# Fitting a minibinder to a family I36 peptidase inhibitor

How does a small helical protein grip a surface made almost entirely of loops? On this target, a family I36 peptidase inhibitor from Streptomycetaceae, the site mixes exposed backbone, charged groups and nonpolar side chains. A binder must compensate the polar groups for the water they lose while fitting the nonpolar ones beside them. All structures and binding changes here come from computation rather than measurement.

Target sequence: MASLFGAGVAMAAPAQAASCTYDHVCLYSDSNFTGYKRDDYNSRHNWGIIYYDGTSVVPLYRYDNAILNVSSVDNWDPDTGVSVFYNSGQVGPCFRVVAYGTASNMASVILSSGKQANDVMNSHNFSEQCAGNSYNF

Starting minibinder, 76 residues: VNKYENDRRLVSYKDEAEEAIKKLKKKSKKELIEHLKIIGIDVPYEKMSAEELREILIEIYREMQKEAEELFYGKF

Computed backbone of the complex, before any changes:
């Protein structure tokens, strides 16, 4: 069997792997860890009043125009999952990204309400609170 | 003990709102208009002062945080 000719070398994974802070979660406005990023140590109640890094005008959640709402999650906490919730206040339909896990496309996550998770989530914490779907891509 | 109430990584509702409001205090009128447009608040920007525009955003943030706190305690 021929070795992995060229494919493995073309990957930018090392640079991508350095894009989030150890012990933090990184929340991205687009799938596959692209677009705006928030690199956050903290659990947060309300994505509608916190911003992506490098901007003071783009919150993680907008009700009326969701194009820049969170669409992927990269959990760089080695020990604790990140539970992500539909409602502000860390309640409602949810999914969980395991320790060191990812959710590269939240549109693939179907909440208990039947909605796709991309663009609709509004809070998170570092916990195993969400008993529902867990993700590690 | 509810471990979510003891989450040392959790920014309190008050501190989270204050953080957001602090960023608004640094904004120019142009930045405030852009912010209001991005979040979909349609007001007569040209006829309003920066302080009036800022106060709209501050009130929105306080109400959003009040709602978040009510949802949190209503679910536990």
């Amino acid at each position: 069997m021929a070795s992995l000719f060229g494919a493995g070398v073309a990957m930018a994974a090392p640079a991508q792997a350095a894009s989030c802070t150890y012990d933090h979660v990184c929340l991205y406005s687009d799938s596959n860890f692209t677009g705006y990023k928030r690199d956050d140590y903290n659990s947060r109640h309300n994505w509608g009043i916190i911003y992506y890094d490098g901007t003071s005008v783009v919150p993680l959640y907008r009700y009326d125009n969701a194009i820049l709402n969170v669409s992927s999650v990269d959990n760089w906490d080695p020990d604790t999952g990140v539970s992500v919730f539909y409602n502000s206040g860390q309640v409602g339909p949810c999914f969980r990204v395991v320790a060191y896990g990812t959710a590269s496309n939240m549109a693939s996550v179907i909440l208990s309400s039947g909605k796709q998770a991309n663009d609709v989530m509004n809070s998170h914490n570092f916990s195993e609170q969400c008993a529902g779907n867990s993700y590690n891509f | 003990v509810n471990k979510y109430e003891n989450d040392r990584r959790l920014v309190s509702y008050k501190d989270e709102a204050e953080e957001a409001i602090k960023k608004l205090k640094k904004k120019s009128k142009k930045e405030l208009i852009e912010h209001l447009k991005i979040i979909g608040i349609d007001v007569p920007y040209e006829k309003m002062s920066a302080e009036e525009l800022r106060e709209i955003l501050i009130e929105i943030y306080r109400e959003m945080q009040k709602e978040a706190e009510e949802l949190f305690y209503g679910k536990f």

The binder has an N-terminal loop and three helices. Each mutant is compared with the running best, initially the starting design. Target residues are labelled as such; all others are the binder's.

## p.Ser12Leu + p.Lys23Gly + p.Lys75Arg

I'm deciding whether to order this mutant. Is it predicted to bind better or worse than the running best?

Prediction: Far worse, with no reliable bound structure. Originally, loop residue Ser12 grazes target His45, Lys23 in helix 1 rests against target Tyr51, and Lys75 in helix 3 has no steady partner. Glycine may destabilize helix 1, or leucine may crowd the loop, but the effects cannot be separated.

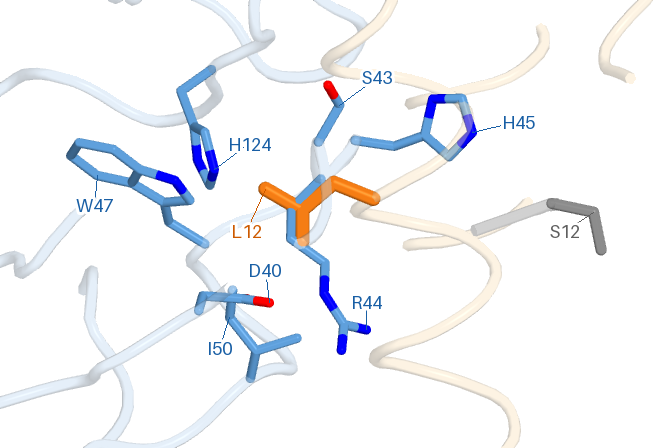
p.Ser12Leu overlaid on the earlier pose, with the old side chain gray, the new one orange, and target residues including Ser43, Arg44 and His45 blue. These views use one predicted model apiece and draw its polar contacts as dashes; the text goes by what most predictions agree on, which may be fewer bonds.

## p.Ala20Lys

If p.Ala20Lys were the only difference, would predicted binding remain the same?

Prediction: No, it would fall sharply. Ala20 in helix 1 just reaches target Ile49, and the mutant finds no convincing placement. A long, charged side chain probably fits poorly beside this nonpolar residue.

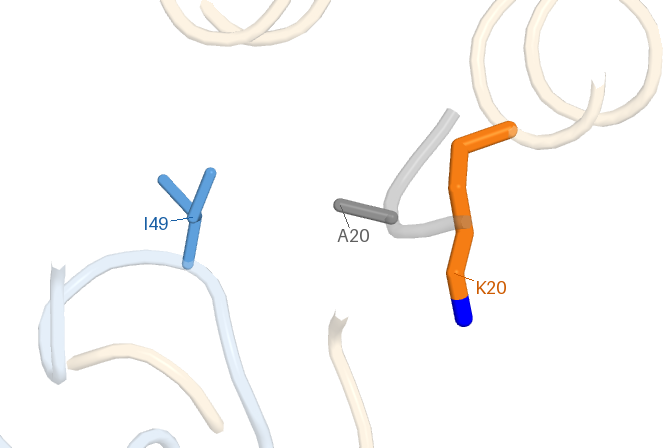
p.Ala20Lys overlaid on the earlier pose beside target Ile49.

## p.Glu16Asn

I need a binder at least as good as the running best. Is p.Glu16Asn expected to clear that bar?

Prediction: No, it falls far short. Glu16 in helix 1 lies against target Arg44, His45, Ile49 and Ile50, forms a salt bridge with that arginine, and hydrogen-bonds to the backbone of target His45 and Asn46. Shorter, neutral asparagine presumably cannot sustain this network, and no dependable complex emerges.

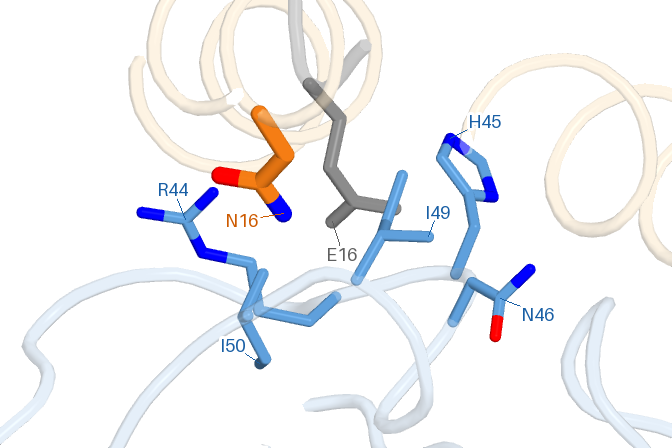
p.Glu16Asn overlaid on the earlier pose among target Arg44, His45, Asn46, Ile49 and Ile50.

## p.Tyr13His

Does p.Tyr13His weaken or strengthen modelled binding?

Prediction: It weakens it. Tyr13 in helix 1 leans on target His45 and hydrogen-bonds to it. With histidine the binder's placement is uncertain, so the contacts do not reveal the cause.

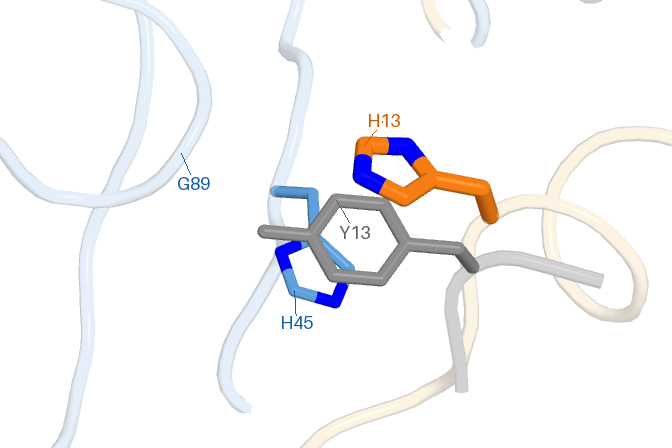
p.Tyr13His with target His45 and Gly89.

## p.Arg8Ala + p.Arg9Glu + p.Ile39Leu

Before ordering this mutant, should I expect better or worse binding?

Prediction: Much worse, with no trustworthy pose. Loop residue Arg9 forms a salt bridge with target Asp77, contacts target Tyr41 and Phe126, and hydrogen-bonds to the backbone of target Asp23 and Tyr41. Its charge reversal is the likeliest cause, although Arg8, which brushes target Tyr41, and Ile39, against target Pro59 and Arg62, change too.

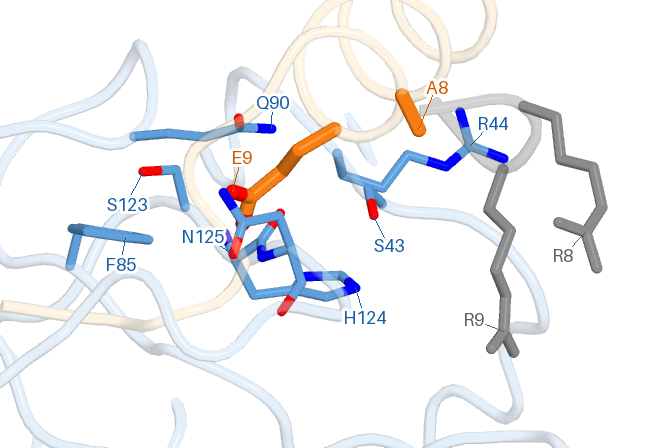
p.Arg9Glu and p.Arg8Ala overlaid on the earlier pose, with target residues including Ser43, Arg44 and His124.

## p.Lys3Leu

With p.Lys3Leu as the only change, would computed binding stay the same?

Prediction: Yes, about the same. Neither side chain at this loop position steadily touches the target. Val11 loses its contact with target Arg44 at no evident cost. The running best keeps Lys3.

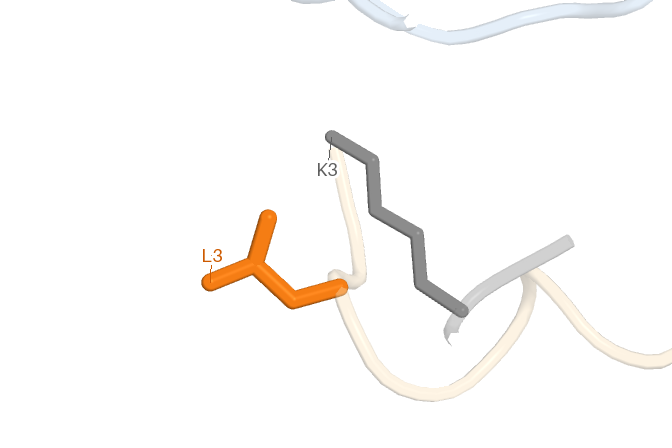
p.Lys3Leu with the old binder overlaid on the new pose and no target residue near enough to draw.

## p.Glu16Leu + p.Glu31Trp + p.Gln65Arg

Is this mutant predicted at least to match the running best?

Prediction: No, it misses widely and has no reliable placement. Leucine cannot make the side-chain hydrogen bonds of Glu16, which may be explanation enough. However, the mutant also replaces Glu31 in helix 2, which skims target Val57, and Gln65 in helix 3, which hydrogen-bonds to target Asn46.

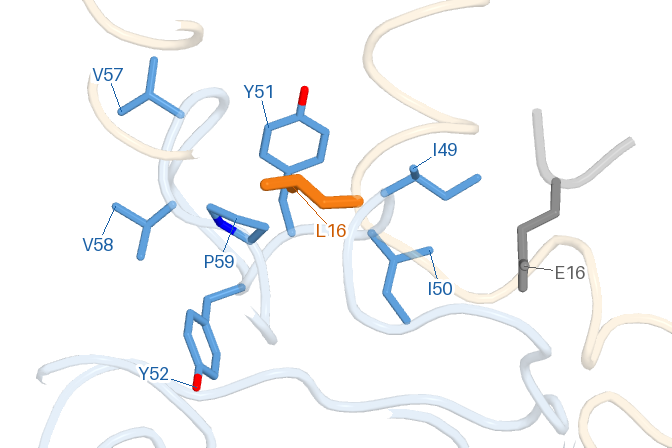
p.Glu16Leu overlaid on the earlier pose, with target residues including Ile49, Ile50 and Tyr51.

## p.Ile39Met

Does p.Ile39Met weaken or strengthen predicted binding?

Prediction: Neither; it holds roughly steady. Ile39 in helix 2 sits against target Pro59 and Arg62, whereas methionine only grazes target Arg62 and Asp64. Close packing here seems dispensable, though Ile39 is retained.

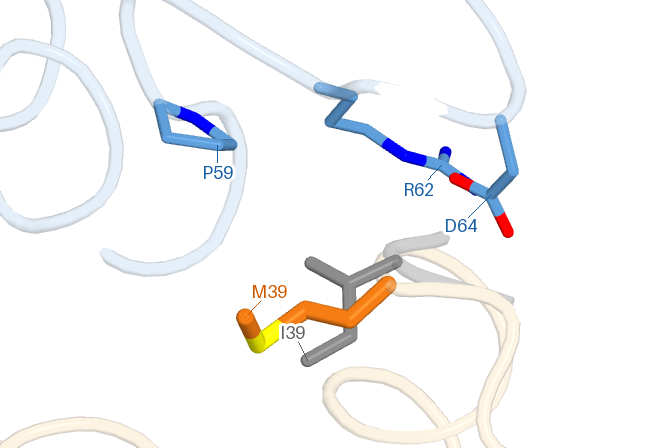
p.Ile39Met with target Pro59, Arg62 and Asp64.

## p.Tyr61Val

I'm considering ordering p.Tyr61Val. Is its modelled binding better or worse?

Prediction: Better, and it becomes the running best. Tyr61 in helix 3 contacts target Ile49 and Tyr51, hydrogen-bonding to the latter; valine keeps only the contact with target Ile49. Lys23 also loses its proximity to the like-charged target Arg38. A compact side chain may let the helices settle more comfortably.

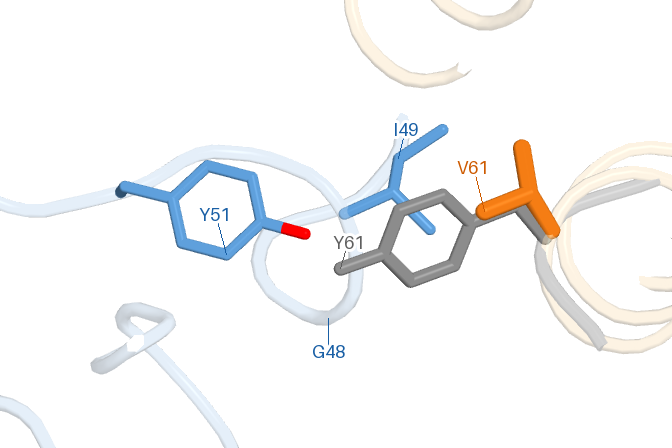
p.Tyr61Val with target Gly48, Ile49 and Tyr51.

## p.Tyr13Trp + p.Glu16Trp + p.Glu19Asp

If only these replacements were made, would predicted binding hold?

Prediction: No, it would drop steeply, leaving no credible complex. Bulky rings replace Tyr13 and Glu16, both partners of target His45, while Glu19, salt-bridged to target Arg44, is shortened. Losing Glu16 is a plausible cause, but is not isolated here.

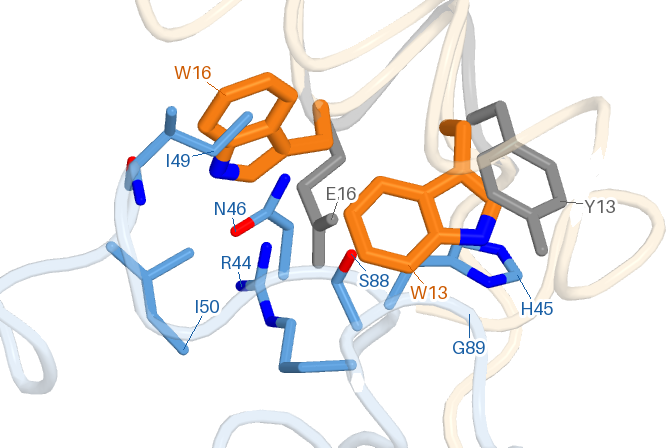
p.Glu16Trp and p.Tyr13Trp overlaid on the earlier pose, with target residues including Arg44, His45 and Asn46.

## p.Arg9Leu

I need to equal the running best. Is p.Arg9Leu expected to do so?

Prediction: No, it falls far below, with no dependable pose. Leucine can supply neither the salt bridge to target Asp77 nor the hydrogen bonds to the backbone of target Asp23 and Tyr41. Nonpolar bulk alone appears insufficient here.

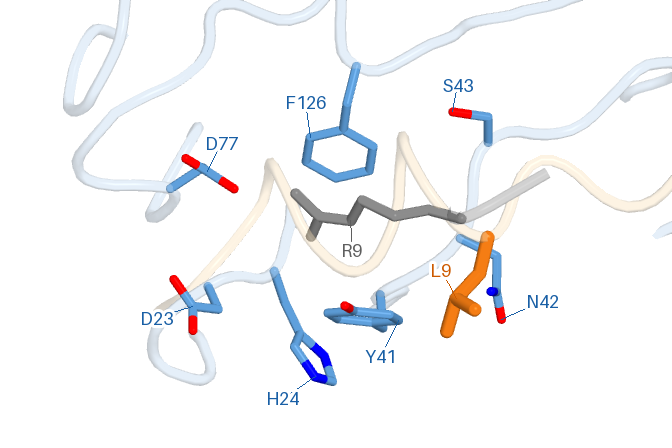
p.Arg9Leu overlaid on the earlier pose, with target residues including Asp23, Tyr41, Asp77 and Phe126.

## p.Tyr13Pro + p.Ile60Arg

Does this pair weaken or strengthen computed binding?

Prediction: It strengthens it, and both replacements carry forward. Pro13 still rests on target His45 without tyrosine's hydrogen bond, and may suit the start of helix 1. In helix 3, Arg60 hydrogen-bonds to the backbone of target Gly48, whereas isoleucine has no steady partner. Leu71 and Phe72 gain contacts with target Val91 and His45, respectively. Either replacement could be responsible.

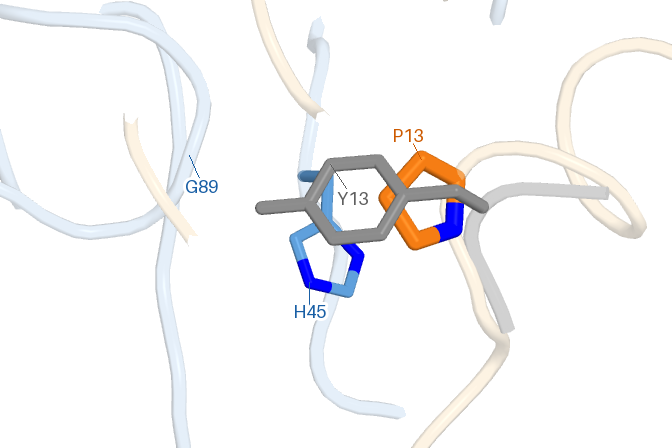
p.Tyr13Pro with target His45 and Gly89.

## p.Glu16Ser

If I order p.Glu16Ser, should I expect better or worse binding?

Prediction: Far worse, with no convincing bound structure. In the running best, Glu16 lacks its earlier salt bridge but still hydrogen-bonds to the backbone of target His45 and Asn46. Serine is probably too short to reach those groups or cover target Ile49 and Ile50.

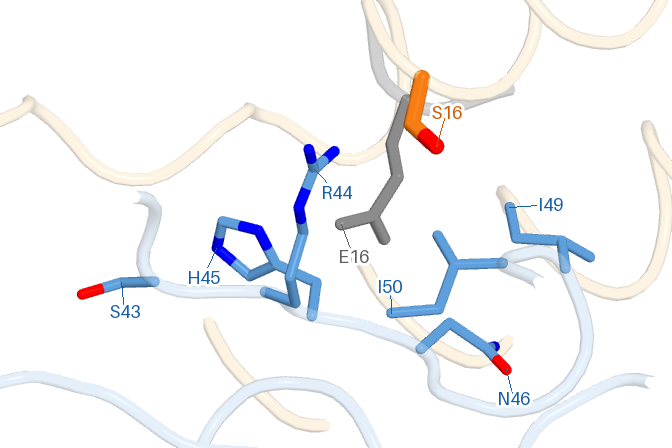
p.Glu16Ser overlaid on the earlier pose, with target residues including His45, Asn46, Ile49 and Ile50.

## p.Ile38Val + p.Met64Ser + p.Ala68Gly

Would modelled binding stay unchanged with just these replacements?

Prediction: No, it would decrease greatly, and the pose becomes uncertain. Ile38 in helix 2 covers target Val57 and Val58. In helix 3, Met64 lies across target Asn46, Gly48 and Ile49, while Ala68 lightly meets nearby loops. Shrinking them all probably removes packing, and glycine may loosen the helix, but their individual shares are unknown.

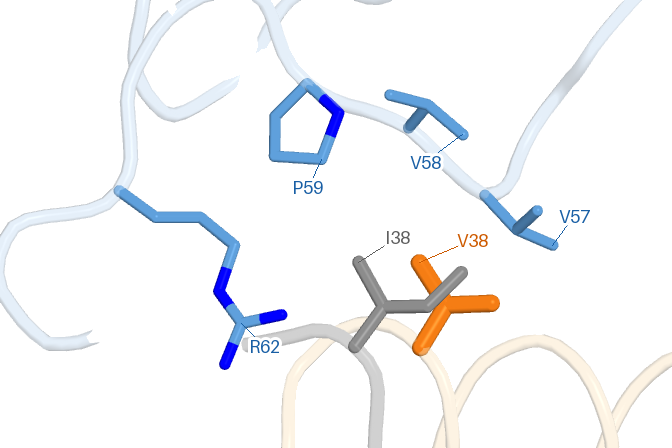
p.Ile38Val with target Val57, Val58, Pro59 and Arg62.

## p.Lys27Leu

Is p.Lys27Leu predicted to meet the bar set by the running best?

Prediction: Yes, it surpasses it and is kept. Loop residue Lys27 contacts target Ser56 and hydrogen-bonds to its backbone; leucine merely brushes target Ser56 and Val57. The benefit may be indirect, since Arg9, Ala20 and Lys23 gain packing against target Asn42, Ile49 and Tyr51, respectively.

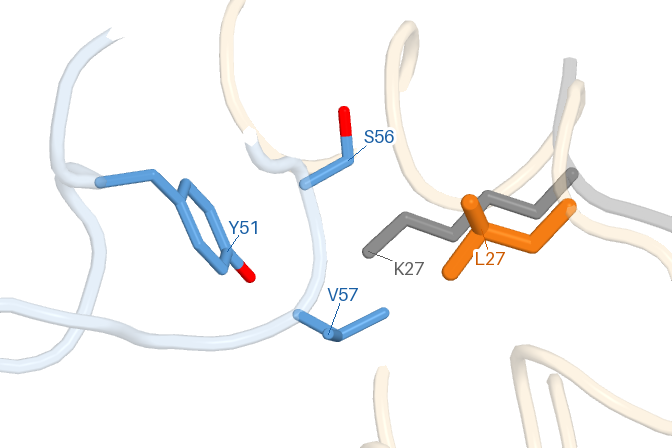
p.Lys27Leu with target Tyr51, Ser56 and Val57.

## p.Ala20Val + p.Val61Leu + p.Leu71Asn

Do these replacements weaken or strengthen predicted binding?

Prediction: They weaken it greatly. Residue 20 shifts from target Ile49 to target Tyr51, residue 61 stays on target Ile49, and Asn71 adds hydrogen bonds to target Ser88 while still touching target Val91. Meanwhile, Glu16 loses its packing on target His45 and its bond to the backbone of target Asn46. The larger residues at 20 and 61 may displace helix 1, though no replacement is tested alone.

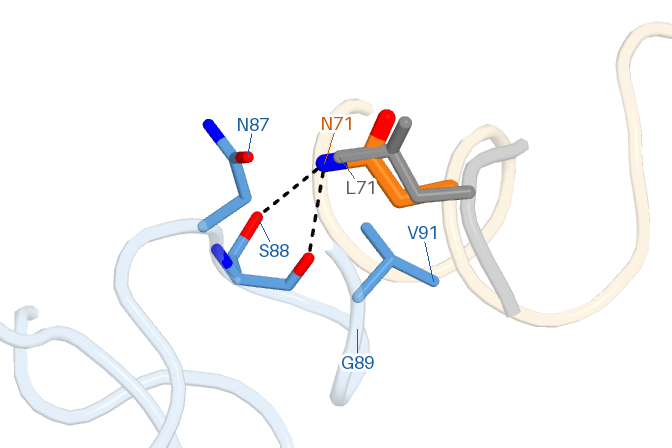
p.Leu71Asn with target Asn87, Ser88, Gly89 and Val91.

## p.Arg8Pro + p.Leu10Tyr + p.Gln65His

I'm weighing an order for this mutant. Is computed binding better or worse?

Prediction: Better, and all three carry forward. In the loop, Pro8 gives up a hydrogen bond to target Tyr41, and Tyr10 touches target His45 more lightly than leucine does. His65, like glutamine, only grazes target Asn46. These contacts do not explain the gain. It may reflect new packing elsewhere, by Glu16, Ala68 and Lys75 on target Ile50, His45 and Val91, respectively.

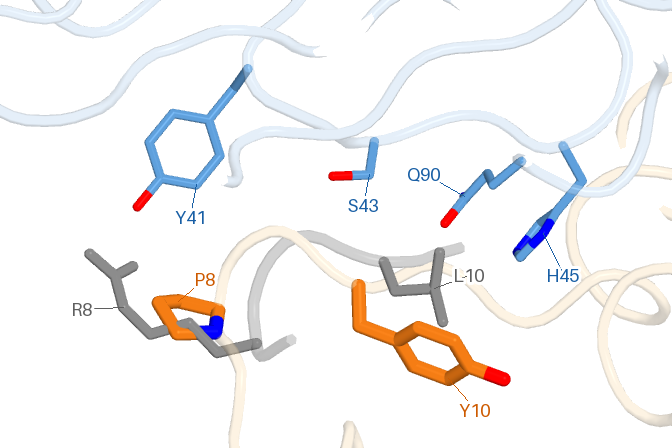
p.Leu10Tyr and p.Arg8Pro with target Tyr41, Ser43, His45 and Gln90.

## p.Phe72Val

If p.Phe72Val were the sole difference, would predicted binding remain the same?

Prediction: No, it would decrease. Phe72 in helix 3 spans target His45, Gly89 and Gln90, while valine reaches only the glycine. Glu16 and Met64 also lose some packing, suggesting that the ring helps seat the wider interface.

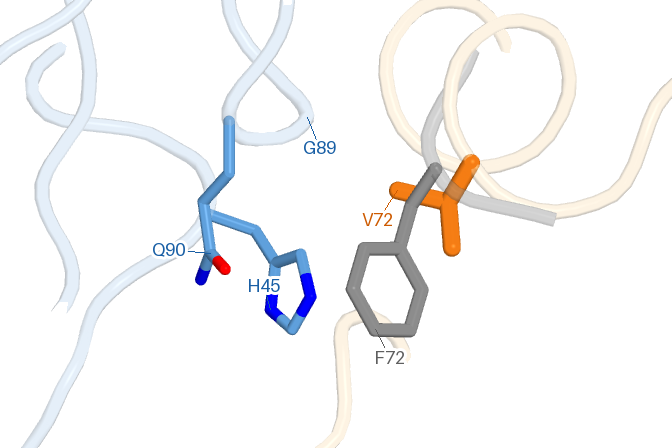
p.Phe72Val with target His45, Gly89 and Gln90.

## What this target wants from a binder

The overall best carries p.Arg8Pro + p.Leu10Tyr + p.Tyr13Pro + p.Lys27Leu + p.Ile60Arg + p.Tyr61Val + p.Gln65His. It is predicted to bind far better than the start, with a confidently modelled interface.

Its sequence: VNKYENDPRYVSPKDEAEEAIKKLKKLSKKELIEHLKIIGIDVPYEKMSAEELREILIERVREMHKEAEELFYGKF

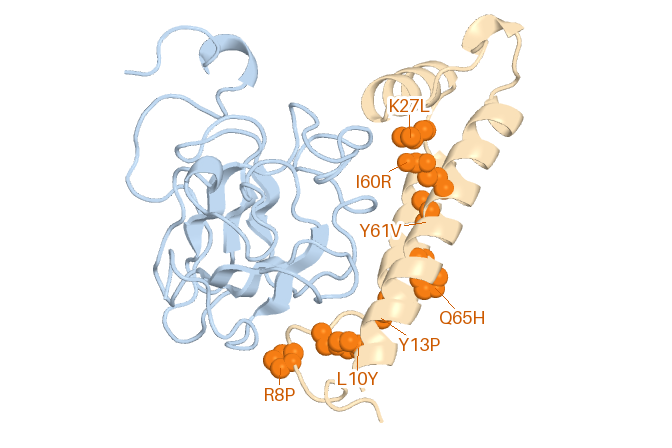
The whole final complex, with the target pale blue, the binder pale orange, and side chains that differ from the start as orange spheres.

The predictions favor long, charged side chains that reach the target's loop backbone: arginine at 9, which also pairs with target Asp77, and glutamate at 16, bonded to target His45 and Asn46.

Around these, they favor nonpolar side chains of fitting size: small Ala20 and compact Val61 against target Ile49, and aromatic Phe72 across target His45, Gly89 and Gln90. Ile38, Met64, Ala68 and Leu71 extend this packing, though their evidence comes from combined replacements. Leucine is preferred to lysine at 27, and prolines at 8 and 13 appear in favored combinations.

The predictions disfavor replacing Arg9 or Glu16, enlarging Ala20, shrinking Phe72, and trimming several packing residues together. They also caution against valuing every hydrogen bond equally, since those of Arg8, Tyr13, Lys27 and Tyr61 all disappear in mutants with better computed binding.